Designing a minibinder against an SMI1/KNR4 family protein

A tryptophan on one of the target's helices stands out in a site otherwise rich in aspartate and glycine. The target is an SMI1/KNR4 family protein from Actinomycetes, and the binder is a helical miniprotein of 78 residues.

Target: MSVPVTVPEWREFLTGPGTEWPGTRPAGEDAVRAAEQRLGVPLPPSYRNFLLVSDGWAEMPTNAGTLRTVDEIGWYPEADPEMWTAWFGPDMDSPELESELRRCVLISTDSYQGDVWVLSADHIGADGEWRAYEWWAGDGGDLLPHDSFGALLLSARDKWLAEAEA

Starting binder: MSEREAKLLFFYALQEAARLAREAGKGKITFQELIGGISEEEMREIFLEVVEENPDIVVTPQTEREFFEIFRKAKERR

Folding the sequences together gives this model.
């Protein structure tokens, strides 16, 4: 399956197999630009175009929690300071993860144990895509990389479809 | 909703547990060390303290049940 990037590709993705929940109302272009101004960076293409089709995703068919609306995203320490401090407060010892995640935009809420999806502004490819991470914080803090938001969400749908068949 | 409150209390409880470990002379601590080293009885004491310290957070019996489900799942995953 090809990784969704464009608005038409995202519309097809959300109407295809495994869509128990086909997303929500699209964000407007003005709302996306406001978020980019707030963050100080342009959003990567696959994620930006996803927001133009679906402004978040309240009940994803995965265990990653929900995807935030464009108004709710932010740099991780600012977007959820309580979660950030639980993992990276002054009494915690995870400096490499802290350094990496401090430069990530938090695009999901969390699962039960703080598992999140983030987009890393420090790892931008030639196509303008940011590395996307699944972070399973409860499993010892390993970051699971994907080349883009589109790759991450496609991978998550494939995992969900595989689990539903088992 | 109780799930949101339970998660928030859990994050505060982790912060408090890590602080107590630091005060006890254990130095900075990883999440795996923290969650593996704290018993449910100890976490209950911390839960009660965190609830007391945060009176604006609505706590019901469902909130408490969800808090401890989060804690037990975190212990199982490590």
């Amino acid at each position: 399956m090809s990784v969704p990037v464009t608005v038409p590709e995202w519309r097809e993705f959300l109407t295809g197999p495994g869509t128990e929940w086909p997303g929500t109302r699209p964000a407007g272009e003005d709302a996306v630009r406001a978020a980019e101004q707030r963050l100080g960076v342009p959003l990567p293409p696959s994620y930006r175009n996803f927001l133009l089709v679906s402004d978040g995703w309240a009940e994803m068919p995965t265990n990653a929690g929900t995807l935030r609306t464009v108004d709710e995203i932010g740099w991780y320490p600012e977007a959820d300071p309580e979660m950030w401090t639980a993992w990276f407060g002054p009494d915690m010892d995870s400096p490499e993860l802290e350094s990496e995640l401090r430069r990530c935009v938090l695009i999901s809420t969390d699962s039960y144990q703080g598992d999140v999806w983030v987009l890393s502004a420090d790892h931008i490819g030639a196509d303008g895509e940011w590395r996307a991470y699944e972070w399973w914080a409860g499993d010892g803090g390993d970051l699971l990389p994907h080349d883009s938001f589109g790759a991450l969400l496609l991978s998550a749908r494939d995992k969900w479809l595989a689990e539903a068949e088992a | 909703m109780s799930e949101r409150e339970a998660k928030l209390l859990f994050f505060y409880a982790l912060q408090e547990a890590a602080r107590l470990a630091r005060e006890a002379g254990k130095g900075k601590i990883t999440f795996q060390e923290l969650i593996g080293g704290i018993s449910e009885e100890e976490m209950r004491e911390i839960f009660l303290e965190v609830v007391e310290e945060n009176p604006d957070i609505v706590v019901t019996p469902q909130t408490e049940r969800e808090f401890f489900e989060i804690f037990r799942k975190a212990k199982e995953r490590r």

All structures here are computed, so every effect on binding is a prediction rather than a measurement.

That tryptophan is W87. The binder's first helix runs past it, from the target's D110 to D91, while its second and fourth helices reach the loops around G140 and Y112. Below, residues numbered 80 or higher are the target's and the rest are the binder's. Each candidate mutates the best design so far and is compared with it.

What I29→Y and T30→R do to predicted binding is weaken it sharply. In this binder loop, I29 makes backbone hydrogen bonds with the target's D91 and D93, while T30 only grazes M92 and D93. The mutant has no reliable modelled placement, so the contacts cannot explain the loss.

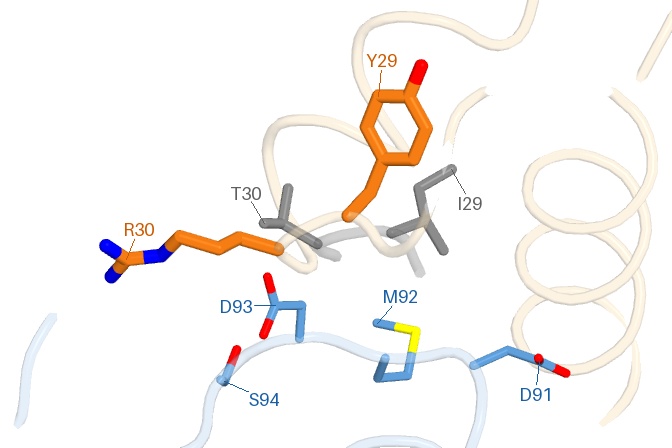
I29→Y and T30→R beside the target's D91 to S94, with old side chains gray, new ones orange and target residues blue. Throughout, dashed lines are the polar contacts of just the one model drawn; the text counts only contacts that most of the models share.

Introducing K7→L and Q32→R is expected to raise binding greatly. On the first helix, K7's salt bridge and hydrogen bond to D110 give way to leucine packing against M83, D110 and G114. On the second, R32 trades contact with G140 for a salt bridge to D142. The binder's R4 also gains bridges to D80 and E82. Nonpolar packing and charge pairing may both help, and both mutations carry forward.

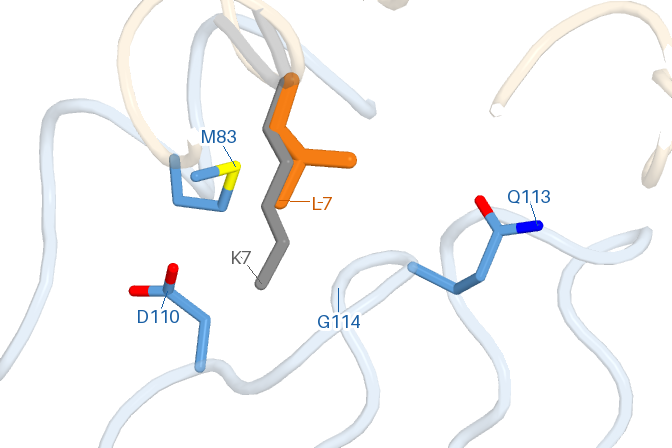
K7→L near the target's M83, D110 and G114, with the old binder laid onto the new pose.

Owing to Q15→Y, the modelled complex weakens severely. Q15, midway along the first helix, hydrogen bonds to the backbone of A86 and rests against G89. A rigid ring may be unable to copy that, though this mutant cannot be placed with confidence.

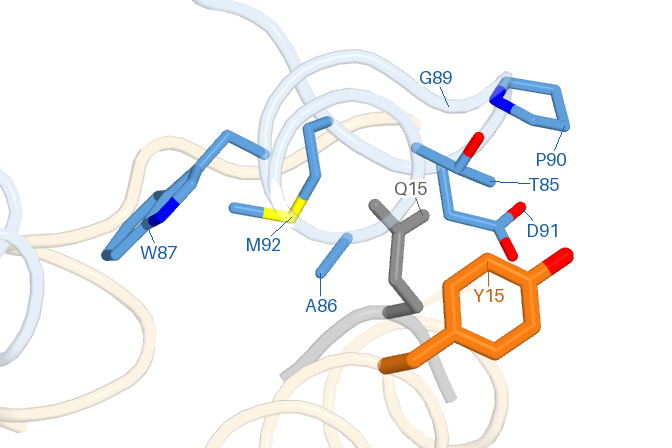
Q15→Y beside the target's A86, W87 and G89.

What R4→H and I70→N do is cut predicted binding steeply. R4 bridges D80, E82 and D110, whereas the shorter, mostly neutral histidine holds no lasting contact. On the fourth helix, I70 packs against Q113, which asparagine only brushes. Either loss could be responsible.

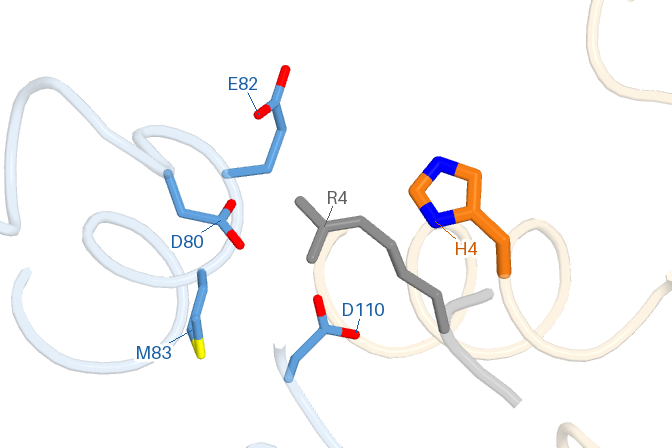
R4→H near the target's D80, E82, M83 and D110.

Introducing L8→R and F11→M should lower binding substantially, according to the model. In the first helix, R8 gains a salt bridge to E82 but gives up leucine's packing on E82 and M83. F11 touches M83, A86, W87, A137 and G138, while methionine keeps only A86. The two effects cannot be separated.

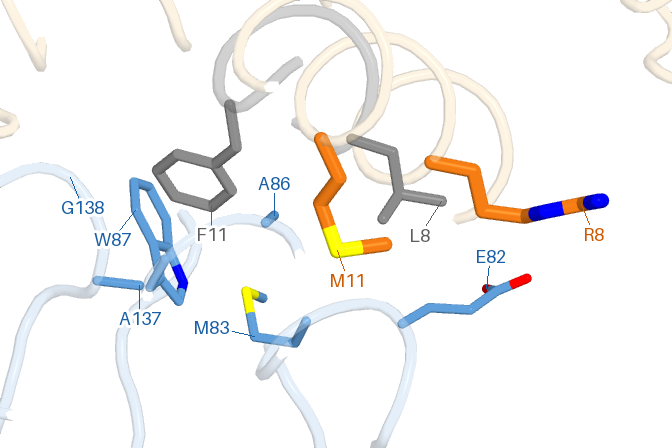
L8→R and F11→M facing the target's E82, M83, A86 and W87.

Owing to K73→R, the complex is predicted to weaken. This fourth-helix lysine hydrogen bonds to Y112 and packs on Y112 and Q113. Arginine instead engages Q113, D115 and W136, and the first helix sheds some packing. The larger group may shift the binder's seating.

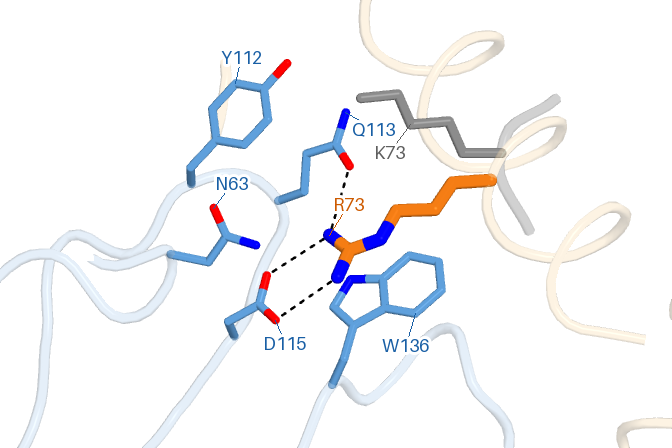
K73→R among the target's Y112, Q113, D115 and W136.

What A18→R does to computed binding is reduce it. A18, late in the first helix, sits against D91. Despite its complementary charge, arginine only skims D91 and D93, and the binder's I29 loses its backbone hydrogen bond to D93.

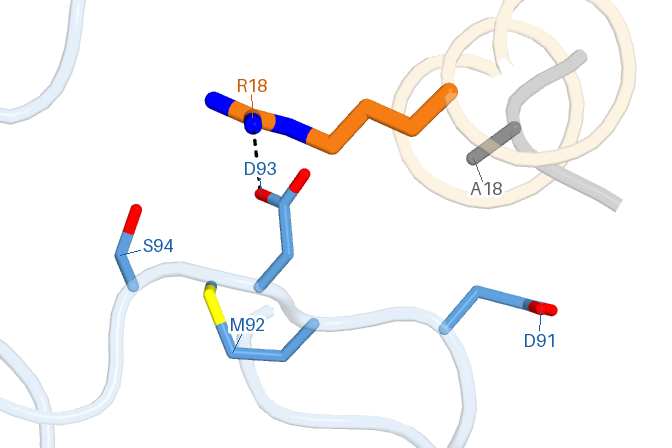
A18→R beside the target's D91, M92 and D93.

Introducing F11→A is predicted to raise binding. Of the ring's partners, alanine keeps only A86 and W87, but the binder's L7 and F10 now reach W87, and F31 reaches G141. Removing bulk probably lets the neighbors settle closer. This becomes the best design so far.

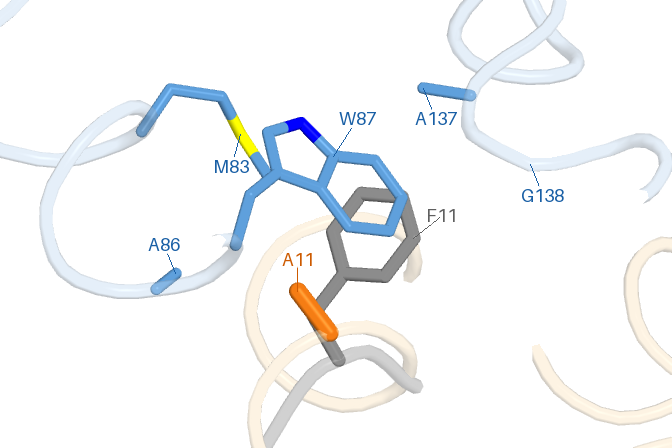
F11→A facing the target's M83, A86 and W87.

Owing to I70→A, the modelled complex weakens drastically. I70 packs on Q113 and hydrogen bonds to it through its own backbone. Alanine keeps neither contact, suggesting that the side chain holds this backbone in position.

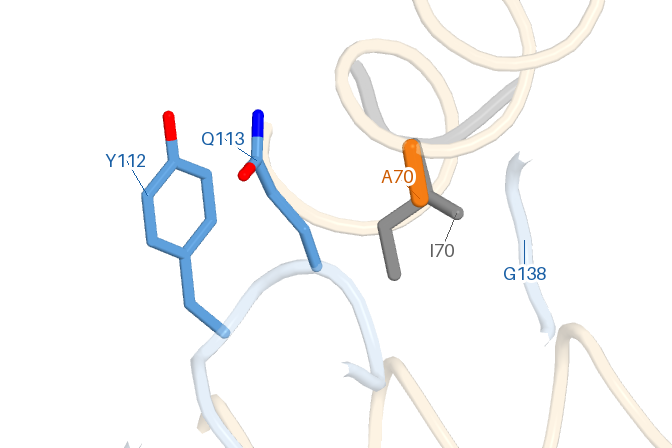
I70→A near the target's Y112, Q113 and G138.

What A18→R and T30→S do to predicted binding is strengthen it. Position 18 moves from packing on D91 to packing on M92, while position 30 has no stable target contact before or after. Arginine was unfavorable earlier, so its value may depend on A11, S30 or both. Both mutations are kept.

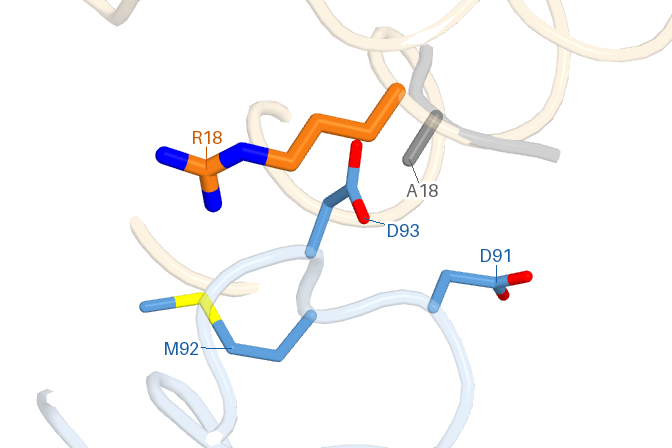
A18→R alongside the target's D91, M92 and D93.

Introducing R22→H and A74→Y is expected to lower binding sharply. On the first helix, histidine loses R22's salt bridge and hydrogen bond to D91. On the fourth, tyrosine hydrogen bonds to the backbones of Q113 and A137, where alanine makes little contact. However, I70's hydrogen bond and the R77 bridge to D139 disappear, so both sites are suspect.

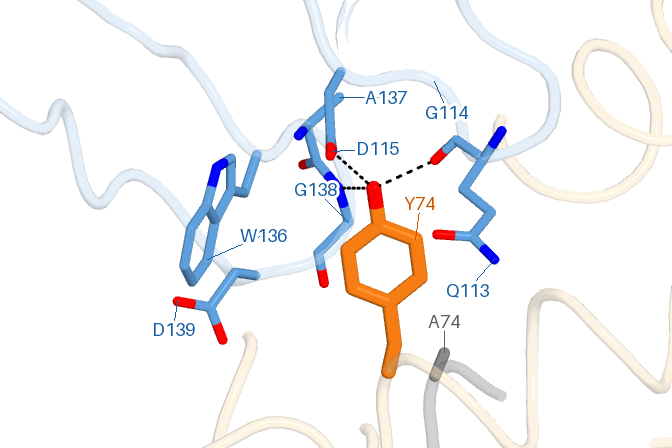
A74→Y among the target's Q113, A137, G138 and D139.

Owing to E16→A and F31→N, the predicted complex weakens. Position 16 stays clear of the target either way. F31, on the second helix, lies across G138, G140 and G141, and asparagine retains only G140. Glycines leave backbone exposed, which a flat ring probably covers better.

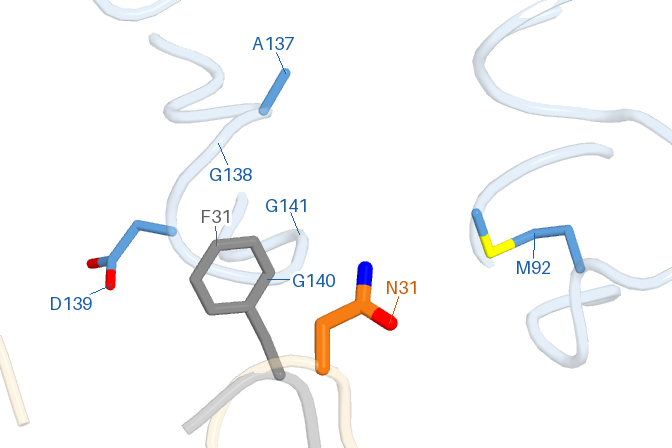
F31→N beside the target's G138, G140 and G141.

What F10→L and F31→N do to computed binding is weaken it greatly. F10, on the first helix, grazes W87 and G138, and leucine grazes only G138. N31 adds a hydrogen bond to the A137 backbone but again covers only G140 of the glycines. The steeper fall hints that F10 matters despite its light contact.

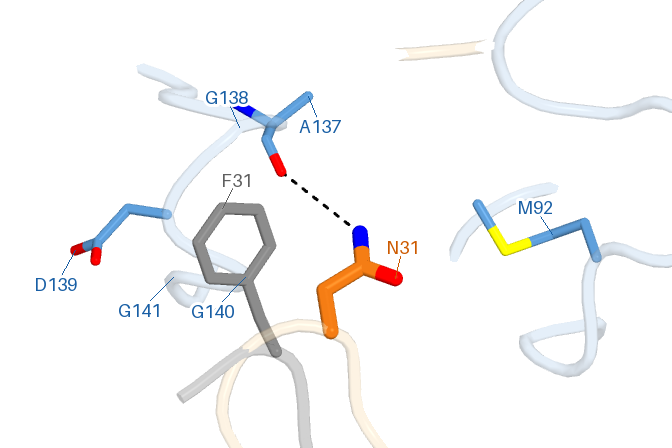
F31→N near the target's A137, G138 and G140.

Introducing N54→E and I70→L is predicted to lower binding severely. Loop position 54 has no lasting target contact in either form. Leucine loses I70's hold on Q113 and merely brushes it and W136. As leucine is just as nonpolar, isoleucine's branching near the backbone may be what counts.

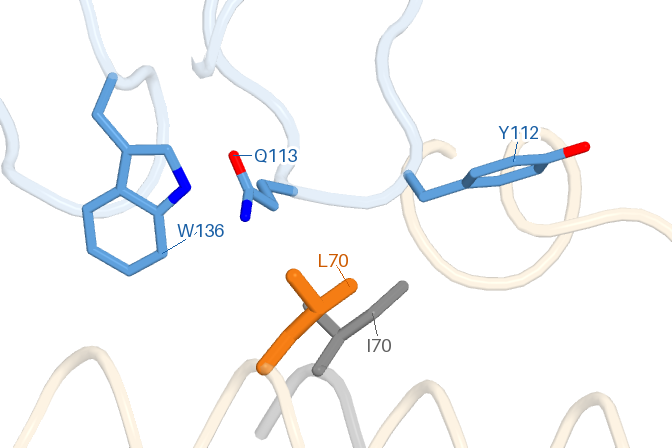
I70→L near the target's Y112, Q113 and W136.

Owing to A74→K, the modelled complex weakens. Lysine reaches far beyond alanine, bridging D115 and D139 and hydrogen bonding to the backbones of Q113 and A137. Yet I70's hydrogen bond is lost, as it is with tyrosine here, so a long side chain may displace a more useful contact.

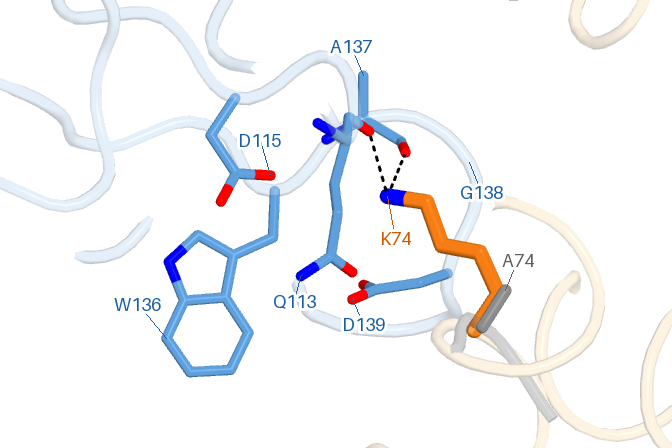
A74→K among the target's Q113, D115, A137 and D139.

What Q15→Y and R18→K do is reduce predicted binding sharply. Tyrosine packs on D91 and M92 but forfeits Q15's hydrogen bonds to the backbones of T85, A86 and G89. K18 leaves M92 for a hydrogen bond to S94, and R22 loses its bridge to D91. Tyrosine's earlier result alone makes it the likelier cause.

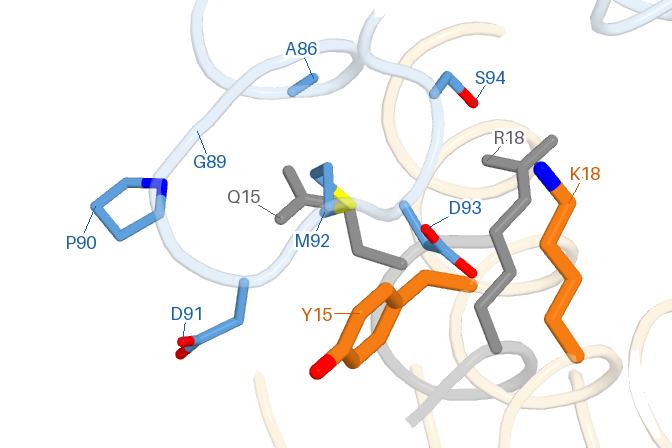
Q15→Y and R18→K along the target's A86 and G89 to S94.

Introducing R19→N is expected to lower binding greatly. Both side chains pack on D91 from the first helix, and I70's distant hydrogen bond is lost. Removing positive charge beside an acidic loop may hurt, but the local contacts do not explain so large a drop.

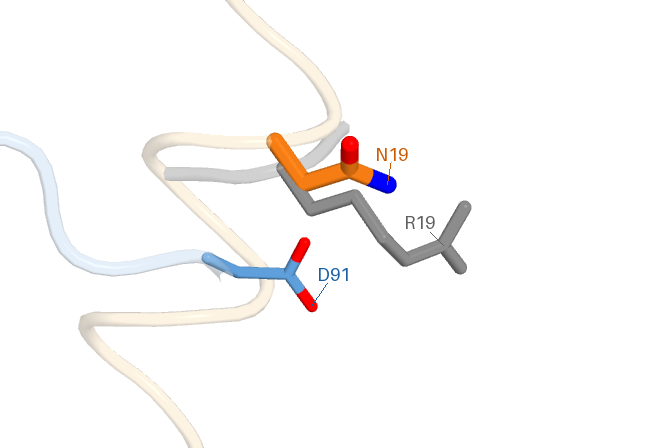
R19→N beside the target's D91.

The best design overall carries K7→L, F11→A, A18→R, T30→S and Q32→R. Its modelled interface is confident, and it is predicted to bind far better than the start.

Final binder: MSEREALLLFAYALQEARRLAREAGKGKISFRELIGGISEEEMREIFLEVVEENPDIVVTPQTEREFFEIFRKAKERR

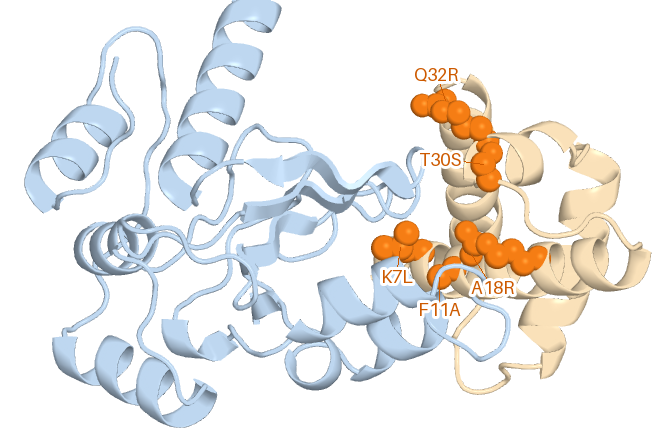
The whole final complex, with the target pale blue, the binder pale orange and side chains that differ from the start as orange spheres.

The predictions favor a compact nonpolar face against the target's M83, A86 and W87, with leucines at binder positions 7 and 8 and a small alanine at 11. Q15 supplies hydrogen bonds to the target's backbone, F31 covers the glycine loop, and isoleucine at 70 holds Q113, with lysine preferred to arginine at 73. Arginines meet the surrounding acids: R4 at D80, E82 and D110, R19 and R22 at D91, and R77 at D139. The support for R18 depends on context, and R32's bridge to D142 does not persist in the final model.

The predictions argue against tyrosine at 15, asparagine at 19 or 31, long side chains at 74 and each replacement tried at 70. Above all, they discourage adding a salt bridge or hydrogen bond at the expense of the close fit already in place.